Researcher: The target is a bacterial heme-binding protein, with the sequence: MTVPALTRNNPKLTLEGAQLILAAAQARAAEIKVPMDIAVVDDGGHLLAFARMDGAKLSSVEIAIRKAHCAAIRRLPSGPSRSGDEVNVLLSLGLSVASRGRQIPLRGGVPLQVDGVCVGAIGVSNGTEDQDVDVAQAGARALERV

The starting minibinder is: SEEEEEEEELEKDFKELIQKVKKMEEDYKYNGAYKDEQDFLRDLWYQVEDFQEEYDPVIEFVDFYDFFQ

Modeller: All the structures and outcomes here are computed predictions, untested by experiment.

Researcher: What happens with Trp45→Ile and Ile59→Phe, both in the binder's second helix?

Modeller: Predicted binding is weaker, so the starting design remains the incumbent. Trp45 lies against the target's Arg66, Ile104 and Pro105, while Ile59 has no lasting contact. The mutant cannot be placed reliably on the target, so its contacts are unknown. Losing the broad ring is a plausible cause, but the swaps cannot be judged separately.

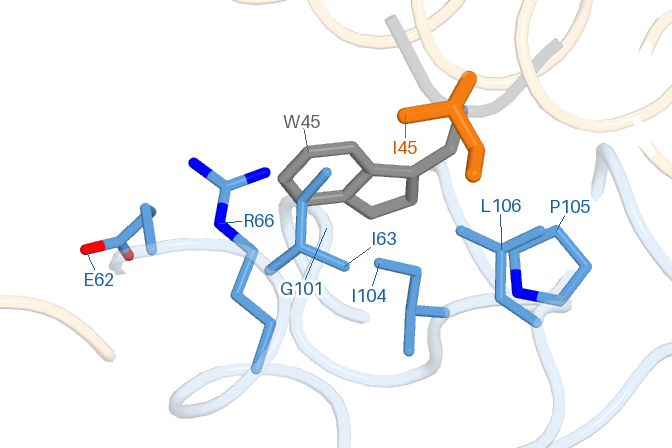
Trp45→Ile near Arg66, Ile104 and Pro105, with the old side chain gray, the new one orange and target residues blue. Dashes in these pictures mark polar contacts in a single prediction; some don't hold up in repeat predictions, and the text doesn't count them.

Researcher: What about Trp45→Tyr, with Glu6→Lys in the first helix and Phe68→Ile in the tail loop?

Modeller: This mutant ranks higher and becomes the incumbent. Tyr45 keeps the tryptophan's target partners, adds Leu106 and hydrogen bonds to Arg66. A ring with a hydroxyl seems suited to this partly greasy, partly polar patch. Ile68 retains the target's Leu90 and Gly94 and adds Leu91, while Lys6 stays off the interface. No single swap can take the credit.

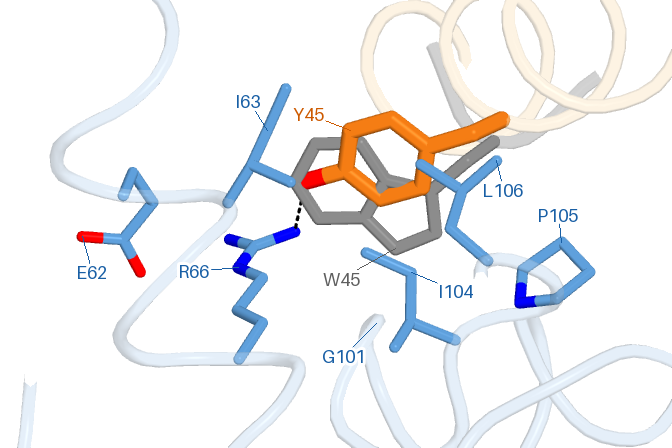
Trp45→Tyr beside the target's Arg66, Ile104, Pro105 and Leu106.

Researcher: And Gln52→Val, in the second helix?

Modeller: Predicted binding is much stronger, and the swap is kept. Gln52 hydrogen bonds to the target's Arg66 and the backbone of Arg100. Valine gives up both bonds but still rests against Arg100. Meanwhile, the binder's Tyr45 trades its packing against Arg66 and Leu106 for contact with the target's Gly101, including a backbone hydrogen bond. The smaller, nonpolar side chain may let the tyrosine settle better.

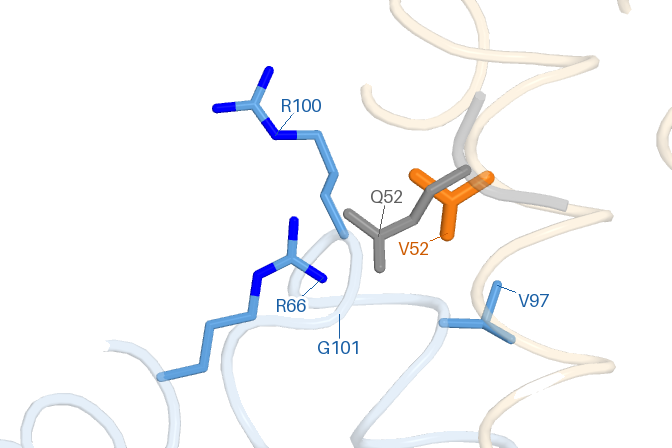
Gln52→Val near the target's Arg66, Arg100 and Gly101.

Researcher: How do Leu17→Phe in the first helix and Gln38→Tyr in the second fare?

Modeller: They rank far below the incumbent. Phe17 still meets the target's Leu93, and Tyr38 exchanges a hydrogen bond to the target's Glu129 backbone for one to Lys67. However, the binder's Phe14 loses the target's Leu93 and Val97, and its Lys22 loses Leu90. The added bulk at 17 may push the first helix away, though Tyr38 could share the blame.

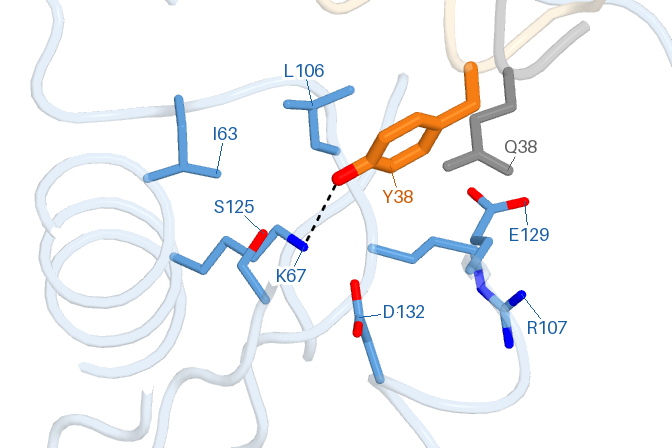
Gln38→Tyr near the target's Lys67, Leu106 and Glu129.

Researcher: What does Leu44→Met do in the second helix?

Modeller: The ranking is essentially unchanged, and leucine stays. Both side chains touch the target's Leu93, and the longer methionine also reaches Ser92 and Pro105, while the binder's Phe14 loses Leu93. Touching more residues need not mean a better fit.

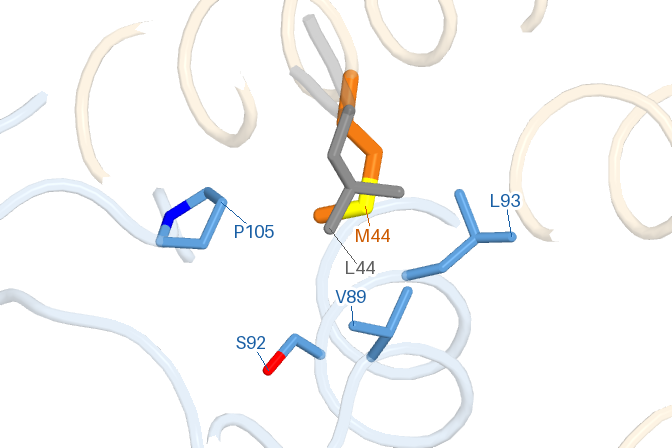
Leu44→Met beside the target's Ser92, Leu93 and Pro105.

Researcher: And Gln38→His?

Modeller: Predicted binding is about the same, so the incumbent holds. Histidine sits against the target's Glu129 as glutamine does, but lacks the backbone hydrogen bond. That bond apparently contributes little, perhaps because water can substitute for it.

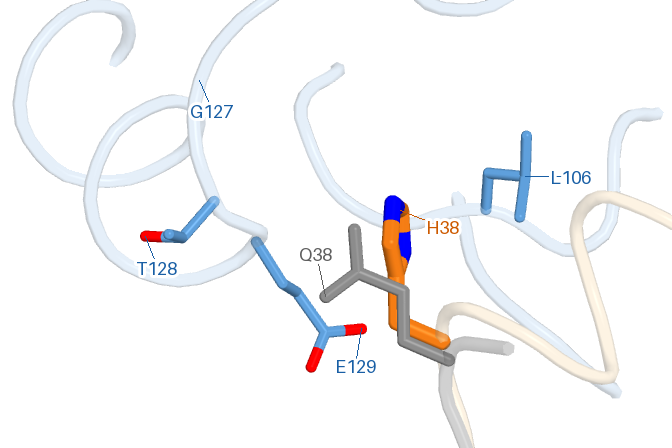
Gln38→His near the target's Gly127, Thr128 and Glu129.

Researcher: How about Leu44→Phe?

Modeller: That mutant ranks lower and is dropped. Like methionine, phenylalanine adds the target's Ser92 and Pro105 to the Leu93 contact. The binder's Val21 gains the target's Val89, but Tyr45 loses the target's Ile63. A rigid ring may disturb the neighboring tyrosine where a flexible chain can adapt.

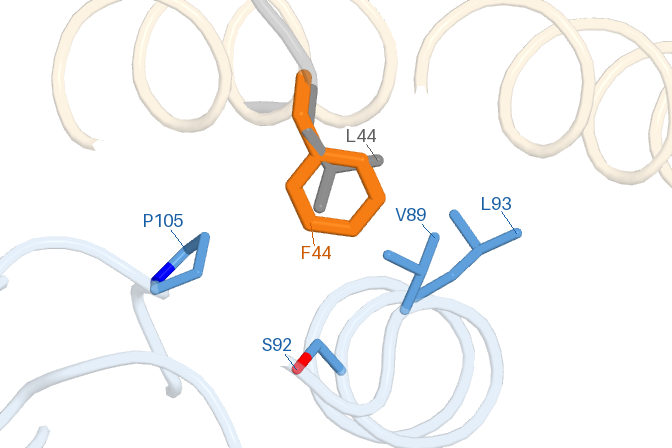
Leu44→Phe beside the target's Val89, Ser92, Leu93 and Pro105.

Researcher: What comes of Asp39→Glu, also in the second helix?

Modeller: It ranks about level with the incumbent and is not kept. The charge is the same, and neither side chain makes lasting contact with the target.

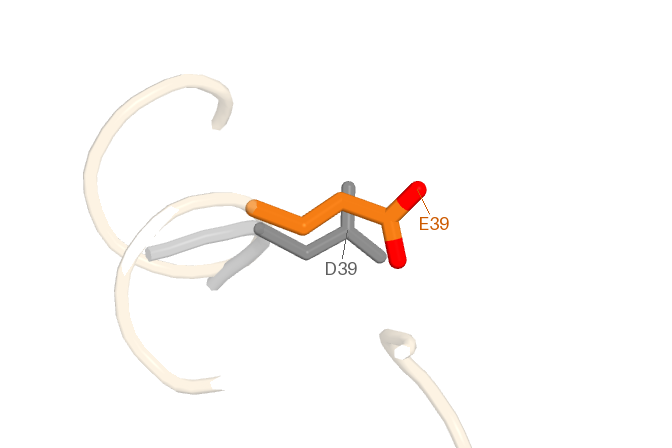
Asp39→Glu, with no target residue near enough to draw.

Researcher: And Glu11→Ile in the first helix, paired with Gln38→His?

Modeller: Predicted binding hardly moves, so neither is adopted. Position 11 stays off the interface with either residue. His38 again keeps contact with the target's Glu129 while giving up the backbone hydrogen bond.

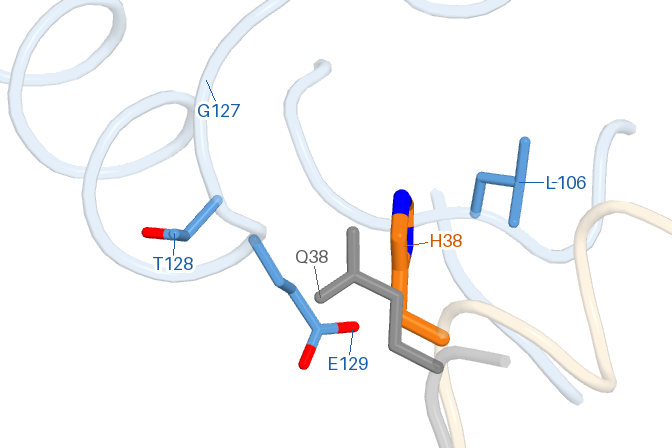
Gln38→His beside the target's Leu106 and Glu129.

Researcher: What about Leu17→Tyr with Phe64→Trp in the tail loop?

Modeller: Predicted binding is far weaker, and both are discarded. Tyr17 still touches the target's Leu93. Where Phe64 covers the target's Val97 and Ala98, tryptophan covers Leu93, Gly94 and Val97. The binder's Phe14 loses both Leu93 and Val97, so either enlarged side chain might be crowding it off this hydrophobic surface.

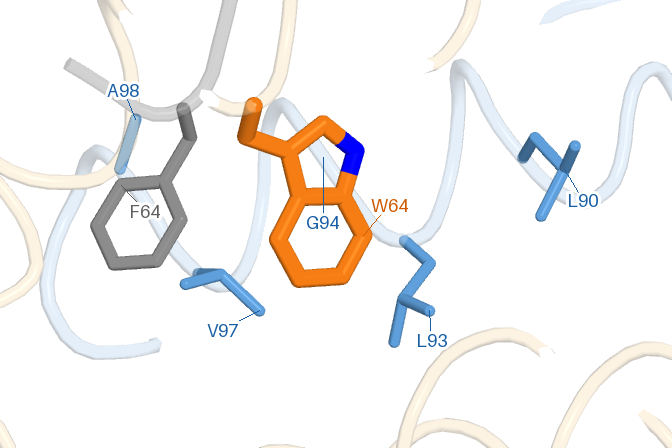
Phe64→Trp near the target's Leu93, Gly94, Val97 and Ala98.

Researcher: How does Leu17→Val do alone?

Modeller: It ranks far lower, so Leu17 stays. Leucine rests on the target's Leu93, which the shorter valine only grazes. The binder's Phe14 loses Leu93 and Val97, and its Lys22 loses Leu90. New contacts from the binder's Leu44 and Phe61 evidently do not compensate. Leucine's reach, and its greater preference for helices, may be what seats the first helix.

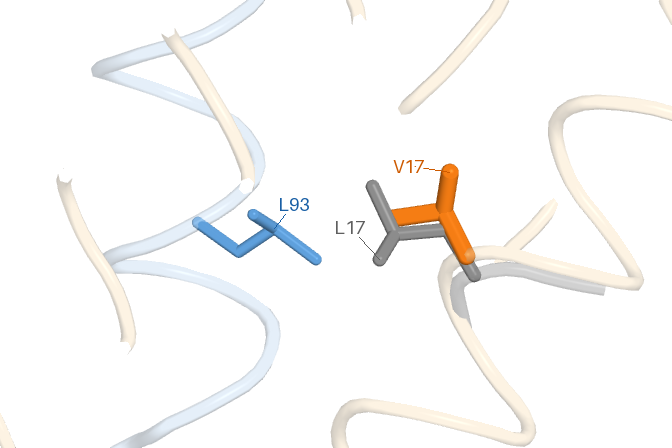
Leu17→Val next to the target's Leu93.

Researcher: And its neighbor, Ile18→Tyr?

Modeller: Predicted binding weakens sharply, and the incumbent stands. Ile18 only brushes the target's Leu90 and Leu93. Tyrosine leans on Leu90, and the binder's Phe14 loses Leu93. That same loss is tolerated with Met44, so the contacts do not explain a drop this large.

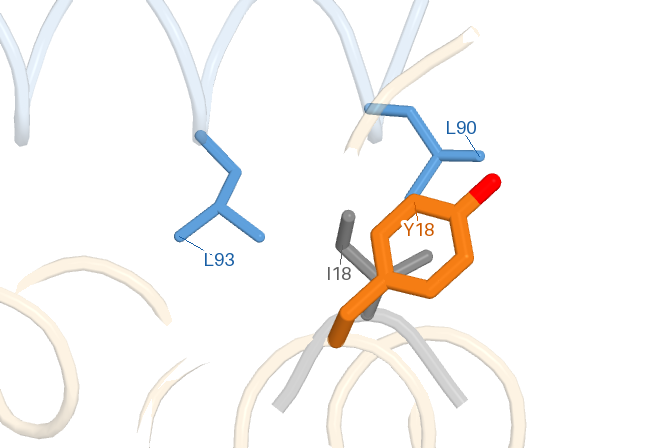
Ile18→Tyr near the target's Leu90 and Leu93.

Researcher: What happens with Arg42→Leu and Glu49→Leu in the second helix?

Modeller: The pair ranks higher, giving a new incumbent. Arg42 scarcely reaches the target's Leu106, whereas leucine nestles against both Leu106 and Ile63. Glu49's salt bridge to the target's Arg66 is lost, and Leu49 only skims Arg66 and Gly101. Elsewhere, the binder's Tyr45 regains packing against Arg66, and its Gln38 adds a hydrogen bond to the target's Gly127 backbone. Matching a nonpolar patch with Leu42 is a plausible benefit, but neither swap is seen alone.

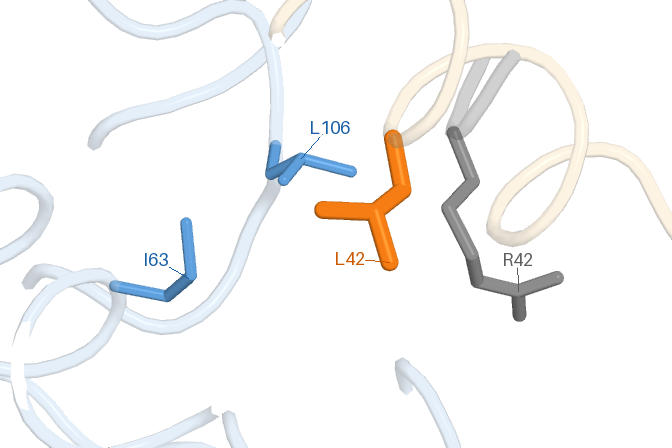
Arg42→Leu beside the target's Ile63 and Leu106.

Researcher: What does Gln38→His do on this incumbent?

Modeller: It is roughly a tie, and glutamine stays. Histidine loses the backbone hydrogen bonds to the target's Gly127 and Glu129, still touches Glu129, and picks up Leu106 as the binder's Leu42 loses it. Those bonds again look dispensable.

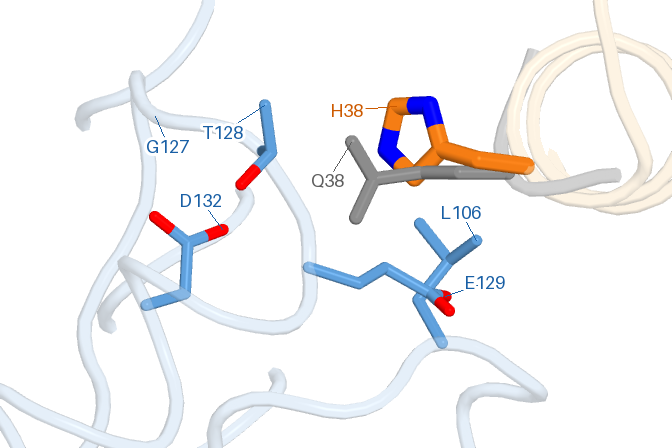
Gln38→His near the target's Leu106, Gly127 and Glu129.

Researcher: And Gln38→Tyr together with Val52→Glu?

Modeller: This mutant ranks far lower and is set aside. Tyr38 lies against the target's Leu106 and Glu129 without glutamine's backbone bonds. Glu52 keeps contact with the target's Arg100 and forms a salt bridge with Arg66, while the binder's Phe14 loses the target's Leu93. Stripping water from glutamate may cost more than the bridge repays, consistent with valine outranking glutamine here. But Tyr38 also appears in another sharply lower-ranked mutant, so the cause stays open.

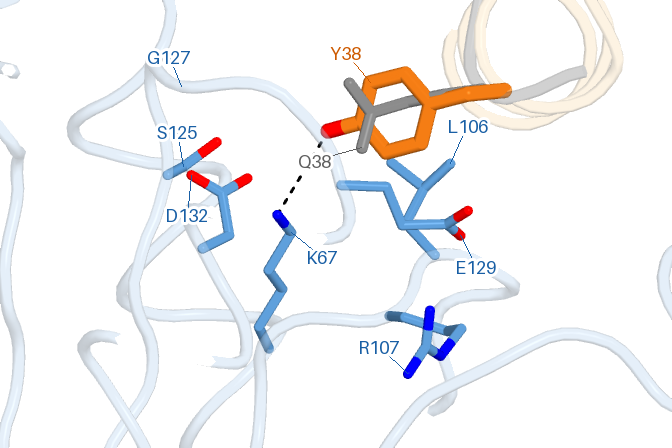
Gln38→Tyr beside the target's Leu106, Gly127 and Glu129.

Researcher: How about combining Leu17→Phe, Gln38→His and Leu44→Met?

Modeller: Predicted binding is weaker, so none is carried forward. On the target, Phe17 keeps Leu93, His38 touches Leu106 and Glu129 without the backbone bonds, and Met44 adds Ser92 and Pro105. The binder's Val52 and Glu60 gain packing against the target's Val97 and Arg100, respectively, while Phe14 again loses Leu93. His38 and Met44 are each neutral alone, which makes Phe17 the likeliest cause.

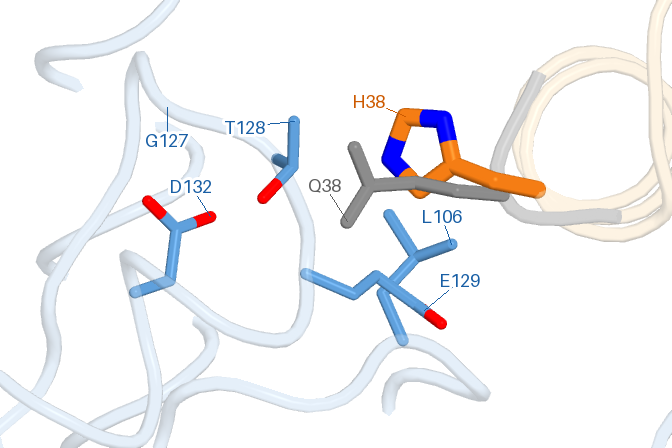
Gln38→His near the target's Leu106, Thr128 and Glu129.

Researcher: Which design is best overall?

Modeller: The incumbent carrying Glu6→Lys, Arg42→Leu, Trp45→Tyr, Glu49→Leu, Gln52→Val and Phe68→Ile. It ranks far above the start, and its interface is predicted with confidence. Its sequence is: SEEEEKEEELEKDFKELIQKVKKMEEDYKYNGAYKDEQDFLLDLYYQVLDFVEEYDPVIEFVDFYDFIQ

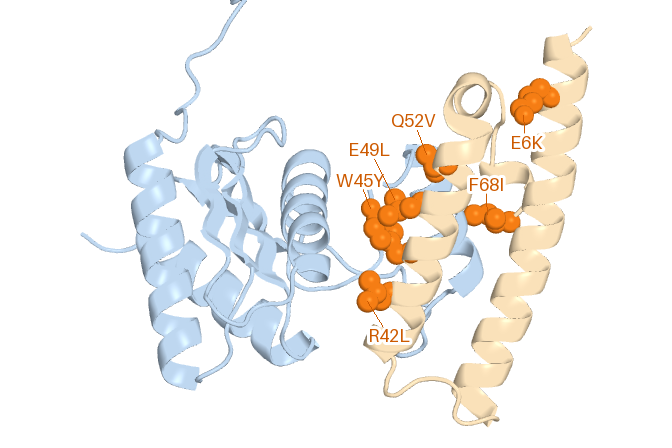
The final complex, with the target pale blue, the binder pale orange and side chains that differ from the start as orange spheres.

Researcher: So what does this target want from a binder?

Modeller: The predictions favor closely fitted nonpolar side chains along the target helix from Val89 to Ala98. The binder's Phe14, Leu17, Val21 and Leu44 surround the target's Leu93, its Val48, Phe51, Ile59 and Phe64 meet Val97, and its Ile68 covers Leu90 and Leu91. Size matters: leucine fares best at 17, and 44 accepts leucine or methionine.

Beside that helix, the favored binder has tyrosine at 45, hydrogen bonding to the target's Arg66 and Gly101 backbone, and leucine at 42 against the target's Ile63 and Leu106, though both arrive with other swaps. The clearest single gain is a small, nonpolar valine at 52 against the target's Arg100. Position 38 takes glutamine or histidine. The modelled salt bridges to the target's Arg82, Glu86 and Arg100 are of untested value.

The predictions argue against valine at binder position 17 and aromatic rings at 17, 18 or 44. Mutants with Tyr38, Ile45, Glu52, Phe59 or Trp64 also rank lower, though none of those swaps is isolated. Throughout, the predictions favor side chains that suit the available space, and an extra contact or salt bridge is no guarantee of a higher rank.